Designing a minibinder against a CID domain-containing protein

The target is a CID domain-containing protein from Mesangiospermae.

Target sequence: MSTGFSAEIFVQKLAKLNIAQQSIETLSHWCIFHHRCCQEVVDIWNKDFHSAPQERKISLLYLANDIMQNSKKDGMRYIHEFLKVIAAALDDLFTNGDDFGRNVVKRLVRETYSCFYYLIL

Starting binder: SEEDIRRDFRSILRLLERLLRSTPPEEIRDTGDYLVFRIVLFMARFPSEEIKEYVEELLEIVKNAKSKGNPLIEEVKKRIIDLLEKYLKKIESQ

Folding the sequences together gives this model.
């Protein structure tokens, strides 16, 4: 059991998330530190995503990308957990978003393609 | 689960339908790129060695269709349907 993790603590931290790079990076590092709880982190992320307006969805996607990119040096836990939910999240923004939202999806596709493609090799 | 597989398949088919309705070259490219990515996610979630060759072939077909515009989109549709039918057949035989 990781010191300092609880679902309520993560929900409180997530509520303060904004698009600033430092906000994304700080919460990402916290999530990676608590990688033993990765399933619960991703489940809470996913619930927040689907109830959020587009600006928040974008912040959440940047968080997911930062976690996936920076956690893979320590293993594939977060890649496997986000794989369960990331398609539905990206579908939502690709289908329902404005031009800015769709451009965010295009960026995430470029940045995450190789790690997901690696899983099917 | 089999229901998760079918749900993902339906979402991929909706993307194909959107691709077929797309007219501006930029939209065709963007929707095609996203469709390729979604196929990669599908195979990562539901891995199959028997289908891997089909995925590689499909990716080449989508790449060619994007460079040539719309004339190969029916072939992409057929290949996606063939891929998913073979995957479902494999699951049913287990």
């Amino acid at each position: 059991m990781s010191t300092g993790f609880s679902a309520e603590i993560f929900v409180q931290k997530l509520a303060k998330l904004n698009i600033a790079q430092q906000s994304i990076e700080t919460l990402s590092h916290w999530c990676i530190f608590h990688h033993r709880c990765c399933q619960e982190v991703v489940d809470i992320w996913n619930k927040d995503f689907h109830s959020a307006p587009q600006e928040r969805k974008i912040s959440l996607l940047y968080l997911a990308n930062d976690i996936m990119q920076n956690s893979k040096k320590d293993g594939m836990r977060y890649i496997h957990e986000f794989l369960k939910v990331i398609a539905a999240a990206l579908d939502d923004l690709f289908t329902n978003g404005d031009d800015f939202g769709r451009n965010v999806v295009k960026r995430l596709v470029r940045e995450t393609y190789s790690c997901f493609y690696y899983l099917i090799l | 689960s089999e229901e998760d597989i079918r749900r993902d398949f339906r979402s991929i088919l909706r993307l194909l339908e959107r691709l077929l309705r797309s007219t501006p070259p930029e939209e065709i490219r963007d929707t095609g790129d996203y469709l390729v990515f979604r196929i990669v996610l599908f195979m990562a979630r539901f891995p199959s060695e028997e289908i891997k060759e089909y995925v590689e072939e499909l990716l080449e077909i989508v790449k060619n269709a994007k460079s040539k515009g719309n004339p190969l989109i029916e072939e992409v549709k057929k290949r996606i349907i063939d891929l998913l039918e073979k995957y479902l057949k494999k699951i049913e035989s287990q």

All structures and binding effects here are computed predictions, not laboratory measurements.

1. Problem: In the starting design, the first parent, Leu15 touches target Phe94, Leu41 sits against target Ile86, Ala87 and Phe116, and Arg45 meets target Leu83. What is the predicted binding consequence of L15N/L41F/R45Q? Solution: Greatly reduced binding. Phe41 adds target Leu83 to its neighbours, but Asn15 and Gln45 only graze the target, and binder Arg18 leaves target Phe94. Lost nonpolar contact or crowding by the new ring may be responsible. The parent stays, as it does whenever a variant fails to improve on it.

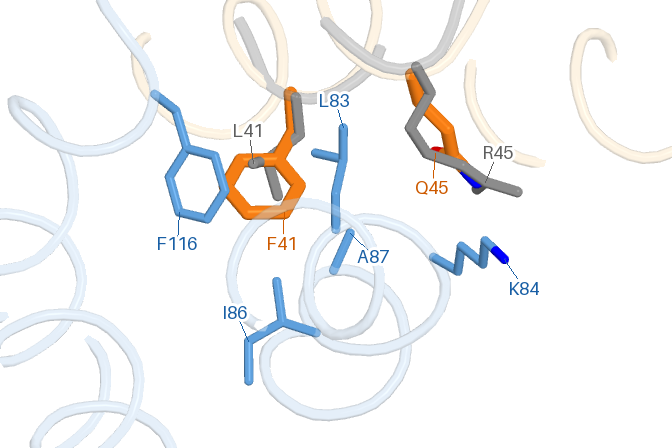
L41F/R45Q beside target Leu83, Lys84, Ile86, Ala87 and Phe116, with old side chains gray, new ones orange and target residues blue. Dashes in these pictures mark polar contacts in a single prediction; a bond that most other predictions lack is treated as absent in the text.

2. Problem: Binder Leu15 touches target Phe94, while Phe37, on the binder's second helix, nestles among target Leu90, Val109, Tyr113 and Phe116. Binder Leu59 brushes target Tyr113 and Tyr117. True or false: L15R/F37W/L59W would boost predicted affinity? Solution: False; it falls sharply. No reliable bound arrangement emerges, so contacts cannot explain the loss. Tryptophan may be too bulky at position 37, but the other replacements could also be responsible.

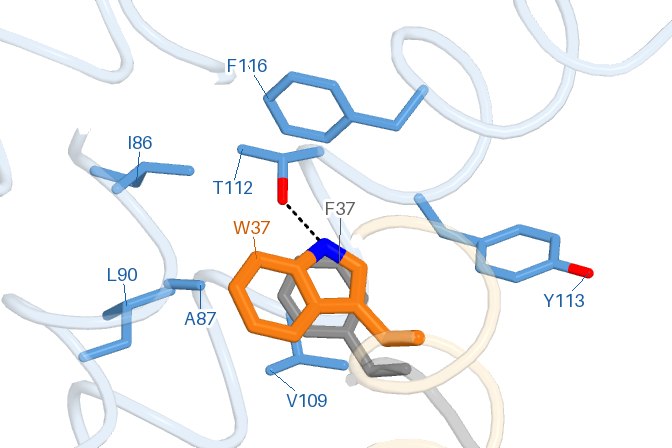
F37W among target Ile86, Ala87, Leu90, Val109, Thr112, Tyr113 and Phe116.

3. Problem: Binder Thr31, on the second helix, only just reaches target Phe94. What is the verdict on T31V? Solution: Neutral for predicted binding. Valine swaps a hydroxyl for a methyl and settles against the ring, while binder Arg18 loses its contact and backbone hydrogen bond there. The gain and loss may cancel.

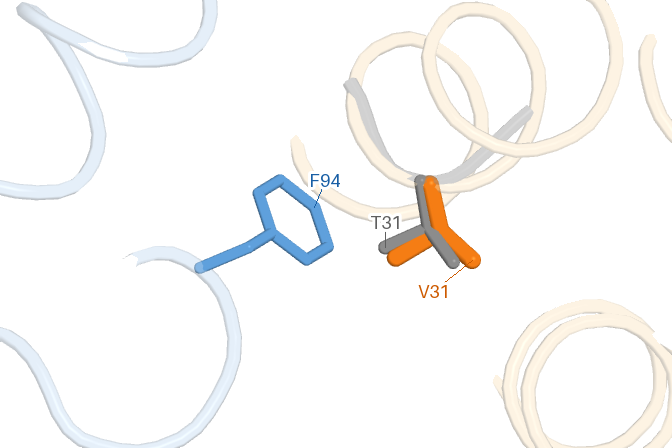
T31V beside target Phe94.

4. Problem: Binder Tyr34 lies across target Leu90, Asp91, Phe94, Val105 and Val109, hydrogen bonding to Asp91. Binder Arg38 touches target Ala87 and forms a salt bridge with Asp91, and binder Lys52 holds target Leu121. Would you expect Y34N/R38L/K52V to bind less or more avidly than the parent? Solution: Less avidly, the prediction says. Asn34 hardly reaches the surface, Leu38 keeps only target Ala87, and Val52 has no lasting partner. The shorter side chains probably give up too much contact, though their shares cannot be separated.

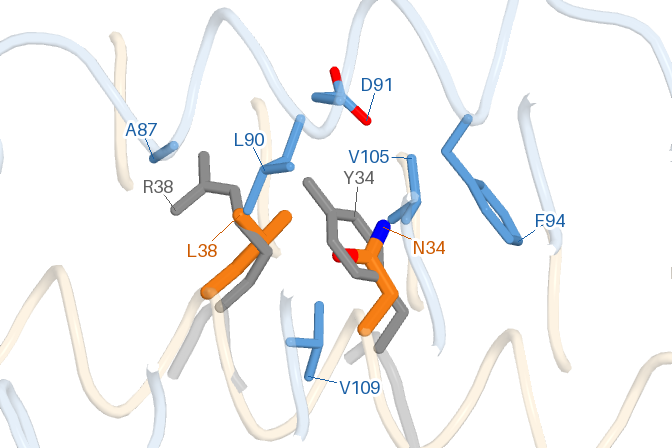
Y34N/R38L near target Ala87, Leu90, Asp91, Phe94, Val105 and Val109.

5. Problem: Binder Arg38, on the second helix, rests against target Ala87 and Asp91, pairing with the latter's charge. How would you summarise the predicted effect of R38F? Solution: Enhanced binding, and this variant becomes the parent. Phe38 keeps both neighbours without the salt bridge. Binder Val40 and Arg45 gain contact with target Ile120 and Lys84 respectively, and binder Tyr34 hydrogen bonds to the backbone of target Leu90, although the first helix loosens from target Phe94. The second helix may simply sit better.

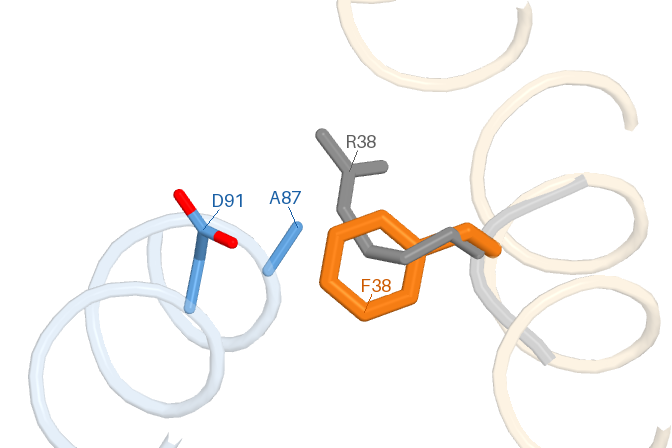
R38F beside target Ala87 and Asp91.

6. Problem: Binder Arg18 now skims target Phe94. Binder Leu41 fits among target Leu83, Ile86, Ala87 and Phe116, and binder Ala44 against target Leu83 and Leu119. True or false: R18L/L41F/A44I would raise modelled affinity? Solution: False; it drops steeply. The binder cannot be placed with confidence. Enlarging positions 41 and 44 together may overfill a close-fitting surface, but no dependable contacts confirm this.

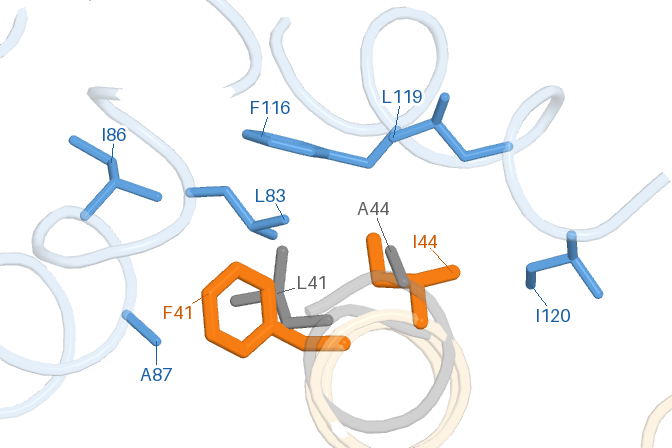
L41F/A44I among target Leu83, Ile86, Ala87, Phe116, Leu119 and Ile120.

7. Problem: Binder Phe37 contacts target Leu90, Val109, Tyr113 and Phe116, binder Phe38 meets target Ala87 and Asp91, and binder Met43 touches target Ile120. Your verdict on F37Y/F38R/M43L? Solution: Beneficial for predicted binding, making this the new parent. Tyr37 keeps the ring's contacts and adds a hydrogen bond to target Thr112. Arg38 restores the salt bridge, and Leu43 stays on target Ile120. Binder Ser11 now hydrogen bonds to target Asp91, and binder Leu15 returns to target Phe94. A hydroxyl finding a polar partner within a greasy patch is a plausible benefit, but the credit belongs to the replacements jointly.

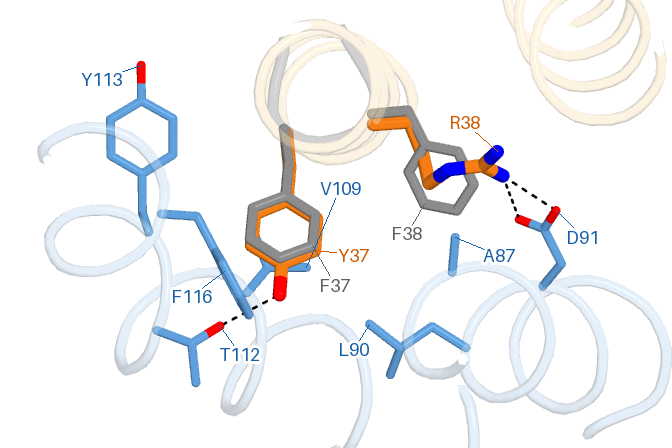
F37Y/F38R among target Ala87, Leu90, Asp91, Val109, Thr112, Tyr113 and Phe116.

8. Problem: Binder Ser22 lies in a loop with no persistent target contact. Does S22A bind less or more avidly than the parent in the prediction? Solution: About equally avidly. Alanine also stays clear of the target, so the missing hydroxyl probably has no interface role.

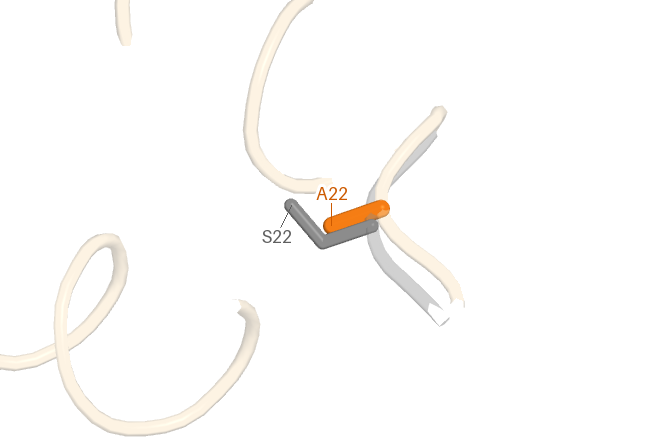
S22A, with no target residue close enough to draw.

9. Problem: Binder Thr31 grazes target Phe94, while Ser48 and Lys63, on the binder's third helix, have no stable target partners. What does T31I/S48A/K63R do to predicted binding? Solution: It leaves it essentially unaltered. Ile31 still only brushes the ring, Ala48 and Arg63 remain uninvolved, and binder Arg18 slips off target Phe94. These peripheral changes seem to matter little.

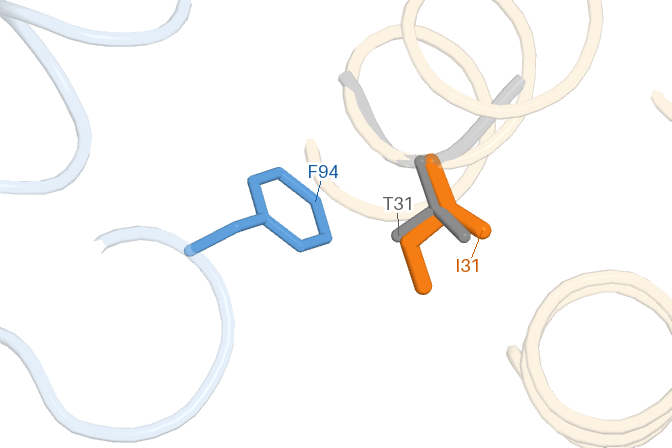
T31I beside target Phe94.

10. Problem: Lys90, on the binder's fourth helix, hydrogen bonds to the backbone of target Ile120 and Leu121 and leans on Leu121. True or false: K90M would increase computed affinity? Solution: False; it goes far down. Met90 finds no steady hold, and the hydrogen bonds from binder Ser11 to target Asp91 and from binder Arg45 to target Lys84 also vanish. Lysine's amino group probably secures the end of the target chain, which methionine cannot do.

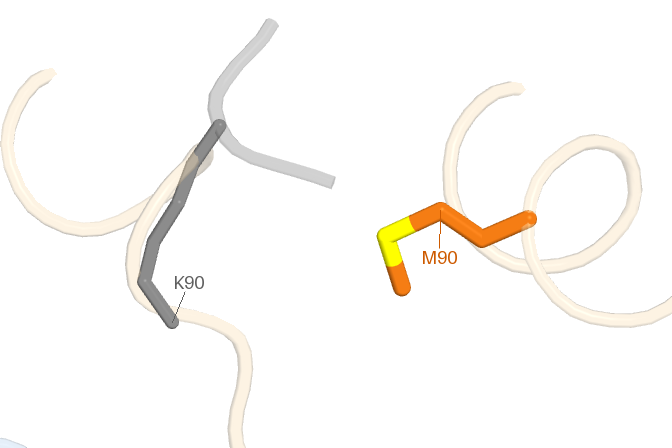
K90M, with the old binder laid onto the new pose and no target residue close enough to draw.

11. Problem: Binder Tyr34 covers target Leu90, Phe94, Val105 and Val109 and hydrogen bonds to Asp91. Binder Ala44 meets target Leu83 and Leu119, and the binder's own Leu83 skims target Tyr117 and Ile120. What is the verdict on Y34L/A44P/L83T? Solution: Detrimental to predicted binding. Leu34 retains only target Phe94, Pro44 adds target Ile120, and Thr83 remains marginal. As with asparagine earlier, losing tyrosine's reach and hydroxyl is a likely cost, though proline may also strain the helix.

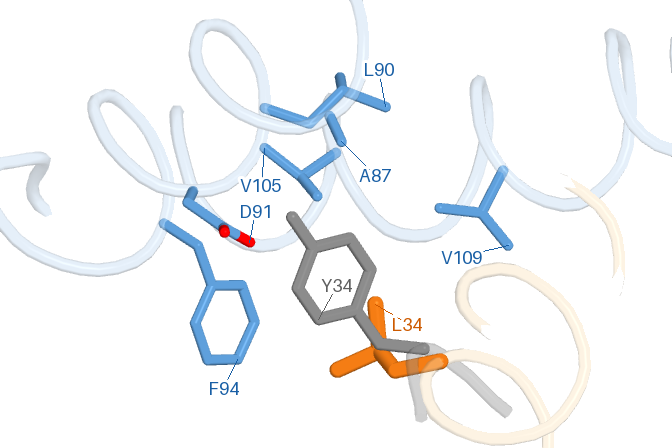
Y34L near target Ala87, Leu90, Asp91, Phe94, Val105 and Val109.

12. Problem: Binder Tyr37 sits among target Leu90, Val109, Tyr113 and Phe116, hydrogen bonded to Thr112. Binder Thr31 brushes target Phe94, and binder Glu49 has no regular target partner. Is T31V/Y37P/E49K predicted to bind less or more avidly than the parent? Solution: Far less avidly. The binder shifts, Pro37 keeps only target Val109 and Tyr113, and neither Val31 nor Lys49 engages. Proline is the main suspect, since it removes the ring and tends to disrupt helices, but it is not tested alone.

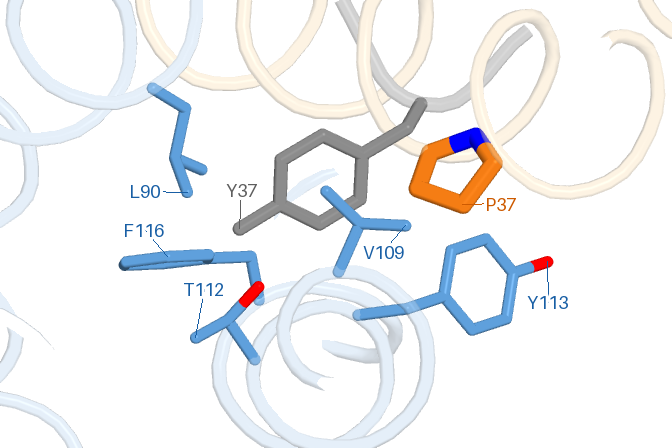
Y37P among target Leu90, Val109, Thr112, Tyr113 and Phe116.

13. Problem: Binder Leu15 touches target Phe94, and binder Leu43 touches target Ile120. Binder Arg45 lies along target Leu83 and Lys84, hydrogen bonding to the latter's backbone. What is the modelled consequence of L15F/L43Q/R45H? Solution: Much reduced binding. Phe15 adds target Asp91, Gln43 puts a polar group beside target Ile120, and His45 keeps only target Leu83. Binder Lys90 also releases the target's chain end. Weakening around positions 43, 45 and 90 could explain the fall.

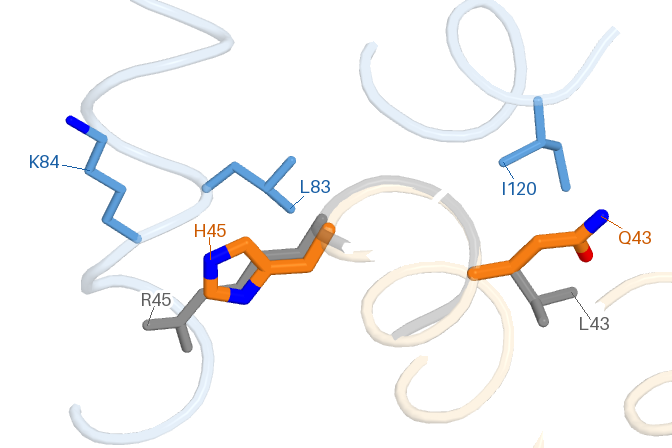
L43Q/R45H near target Leu83, Lys84 and Ile120.

14. Problem: Leu15, on the binder's first helix, rests against target Phe94. True or false: L15F alone would boost predicted affinity? Solution: False; it stays about level. Phe15 reaches target Asp91 as well as Phe94, while binder Arg18 loses that ring. This tolerance suggests that the previous variant suffers mainly from L43Q, R45H or both.

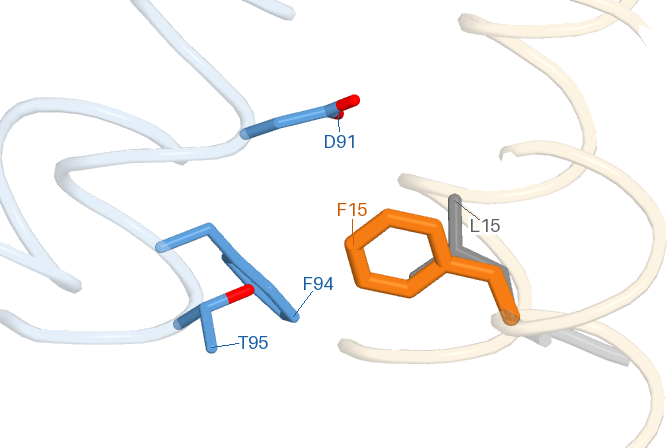
L15F beside target Asp91, Phe94 and Thr95.

15. Problem: Binder Ala44 tucks its methyl against target Leu83 and Leu119. Your verdict on A44Q? Solution: Strongly detrimental to predicted binding. Gln44 keeps those neighbours, adds target Ile120 and hydrogen bonds to the backbone of target Phe116 and Leu119, while binder Lys90 no longer leans on target Leu121. The contacts alone do not explain such a loss. Burying a larger, polar side chain may cost more than its hydrogen bonds repay.

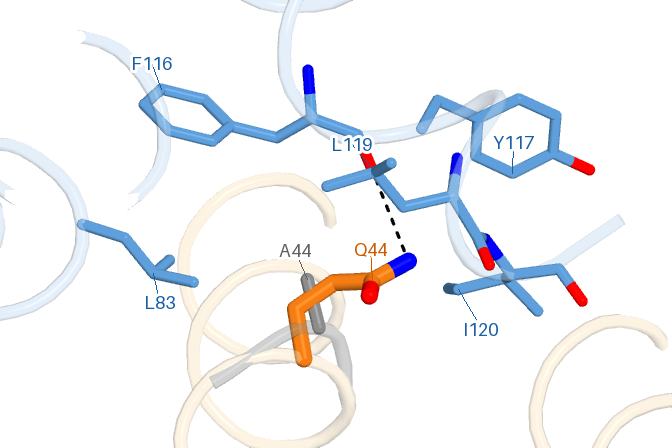
A44Q among target Leu83, Phe116, Tyr117, Leu119 and Ile120.

16. Problem: Binder Ser11, Tyr34 and Arg38 all converge on target Asp91, through hydrogen bonds or a salt bridge, and Tyr34 also covers the nonpolar patch beside it. Would S11T/Y34E/R38Y bind less or more avidly than the parent? Solution: Far less avidly, by prediction. There is no trustworthy pose to inspect. Plausibly, removing a positive charge and placing glutamate near the target's aspartate creates repulsion, while also sacrificing the ring at position 34.

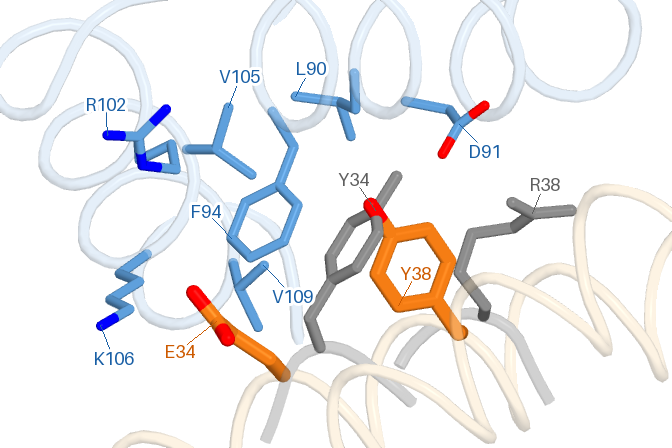
Y34E/R38Y near target Leu90, Asp91, Phe94, Arg102, Val105, Lys106 and Val109.

17. Problem: Binder Leu43, on the second helix, lies against target Ile120. How would you summarise the predicted effect of L43I? Solution: Essentially unaltered binding. Ile43 keeps target Ile120, which binder Val40 now touches too. Nonpolar character seems to matter more here than where the side chain branches.

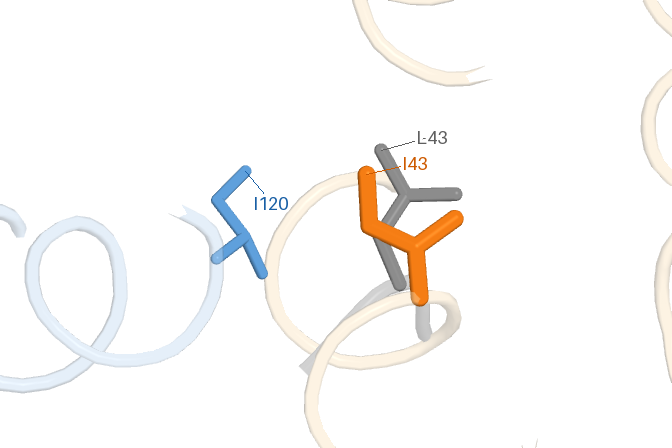
L43I beside target Ile120.

The best design is variant 7, predicted to bind far better than the start. Because position 38 returns to arginine, its net replacements are F37Y/M43L.

Final binder: SEEDIRRDFRSILRLLERLLRSTPPEEIRDTGDYLVYRIVLFLARFPSEEIKEYVEELLEIVKNAKSKGNPLIEEVKKRIIDLLEKYLKKIESQ

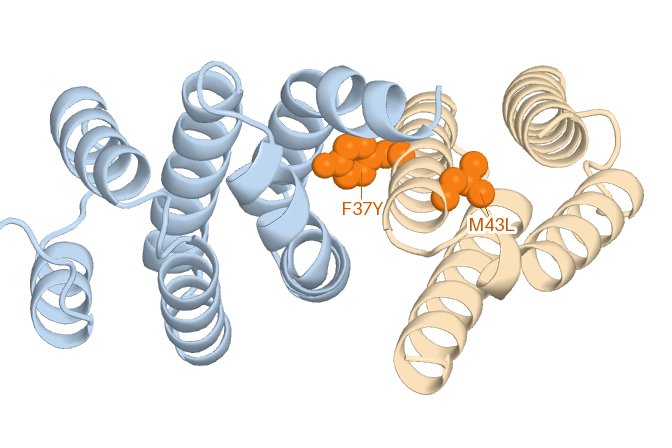
The whole final complex, with the target pale blue, the binder pale orange and side chains that differ from the start as orange spheres.

The predictions favor an interface carried by the binder's second helix. Tyrosines at positions 34 and 37 cover nonpolar surface while hydrogen bonding to target Asp91 and Thr112 respectively. Binder Val40 and Leu41 continue the nonpolar face around target Phe116, leucine or isoleucine suits position 43, and small alanine suits position 44. Position 38 accepts arginine or phenylalanine, so its salt bridge appears optional.

Around this core, the predictions favor keeping binder Lys90 to hold the backbone at the target's end, and probably binder Arg45 to reach target Lys84. Binder Glu26 and Asp30 pair with target Lys106, though their contribution is untested. Binder positions 15, 22 and 31 tolerate modest replacements without gain.

The predictions disfavor glutamine at binder position 44 and methionine at 90. Less certainly, since the evidence comes from combined replacements, they also argue against losing the ring at 34, tryptophan at 37, extra bulk at 41 or 44, a polar residue at 43, and proline in the second helix.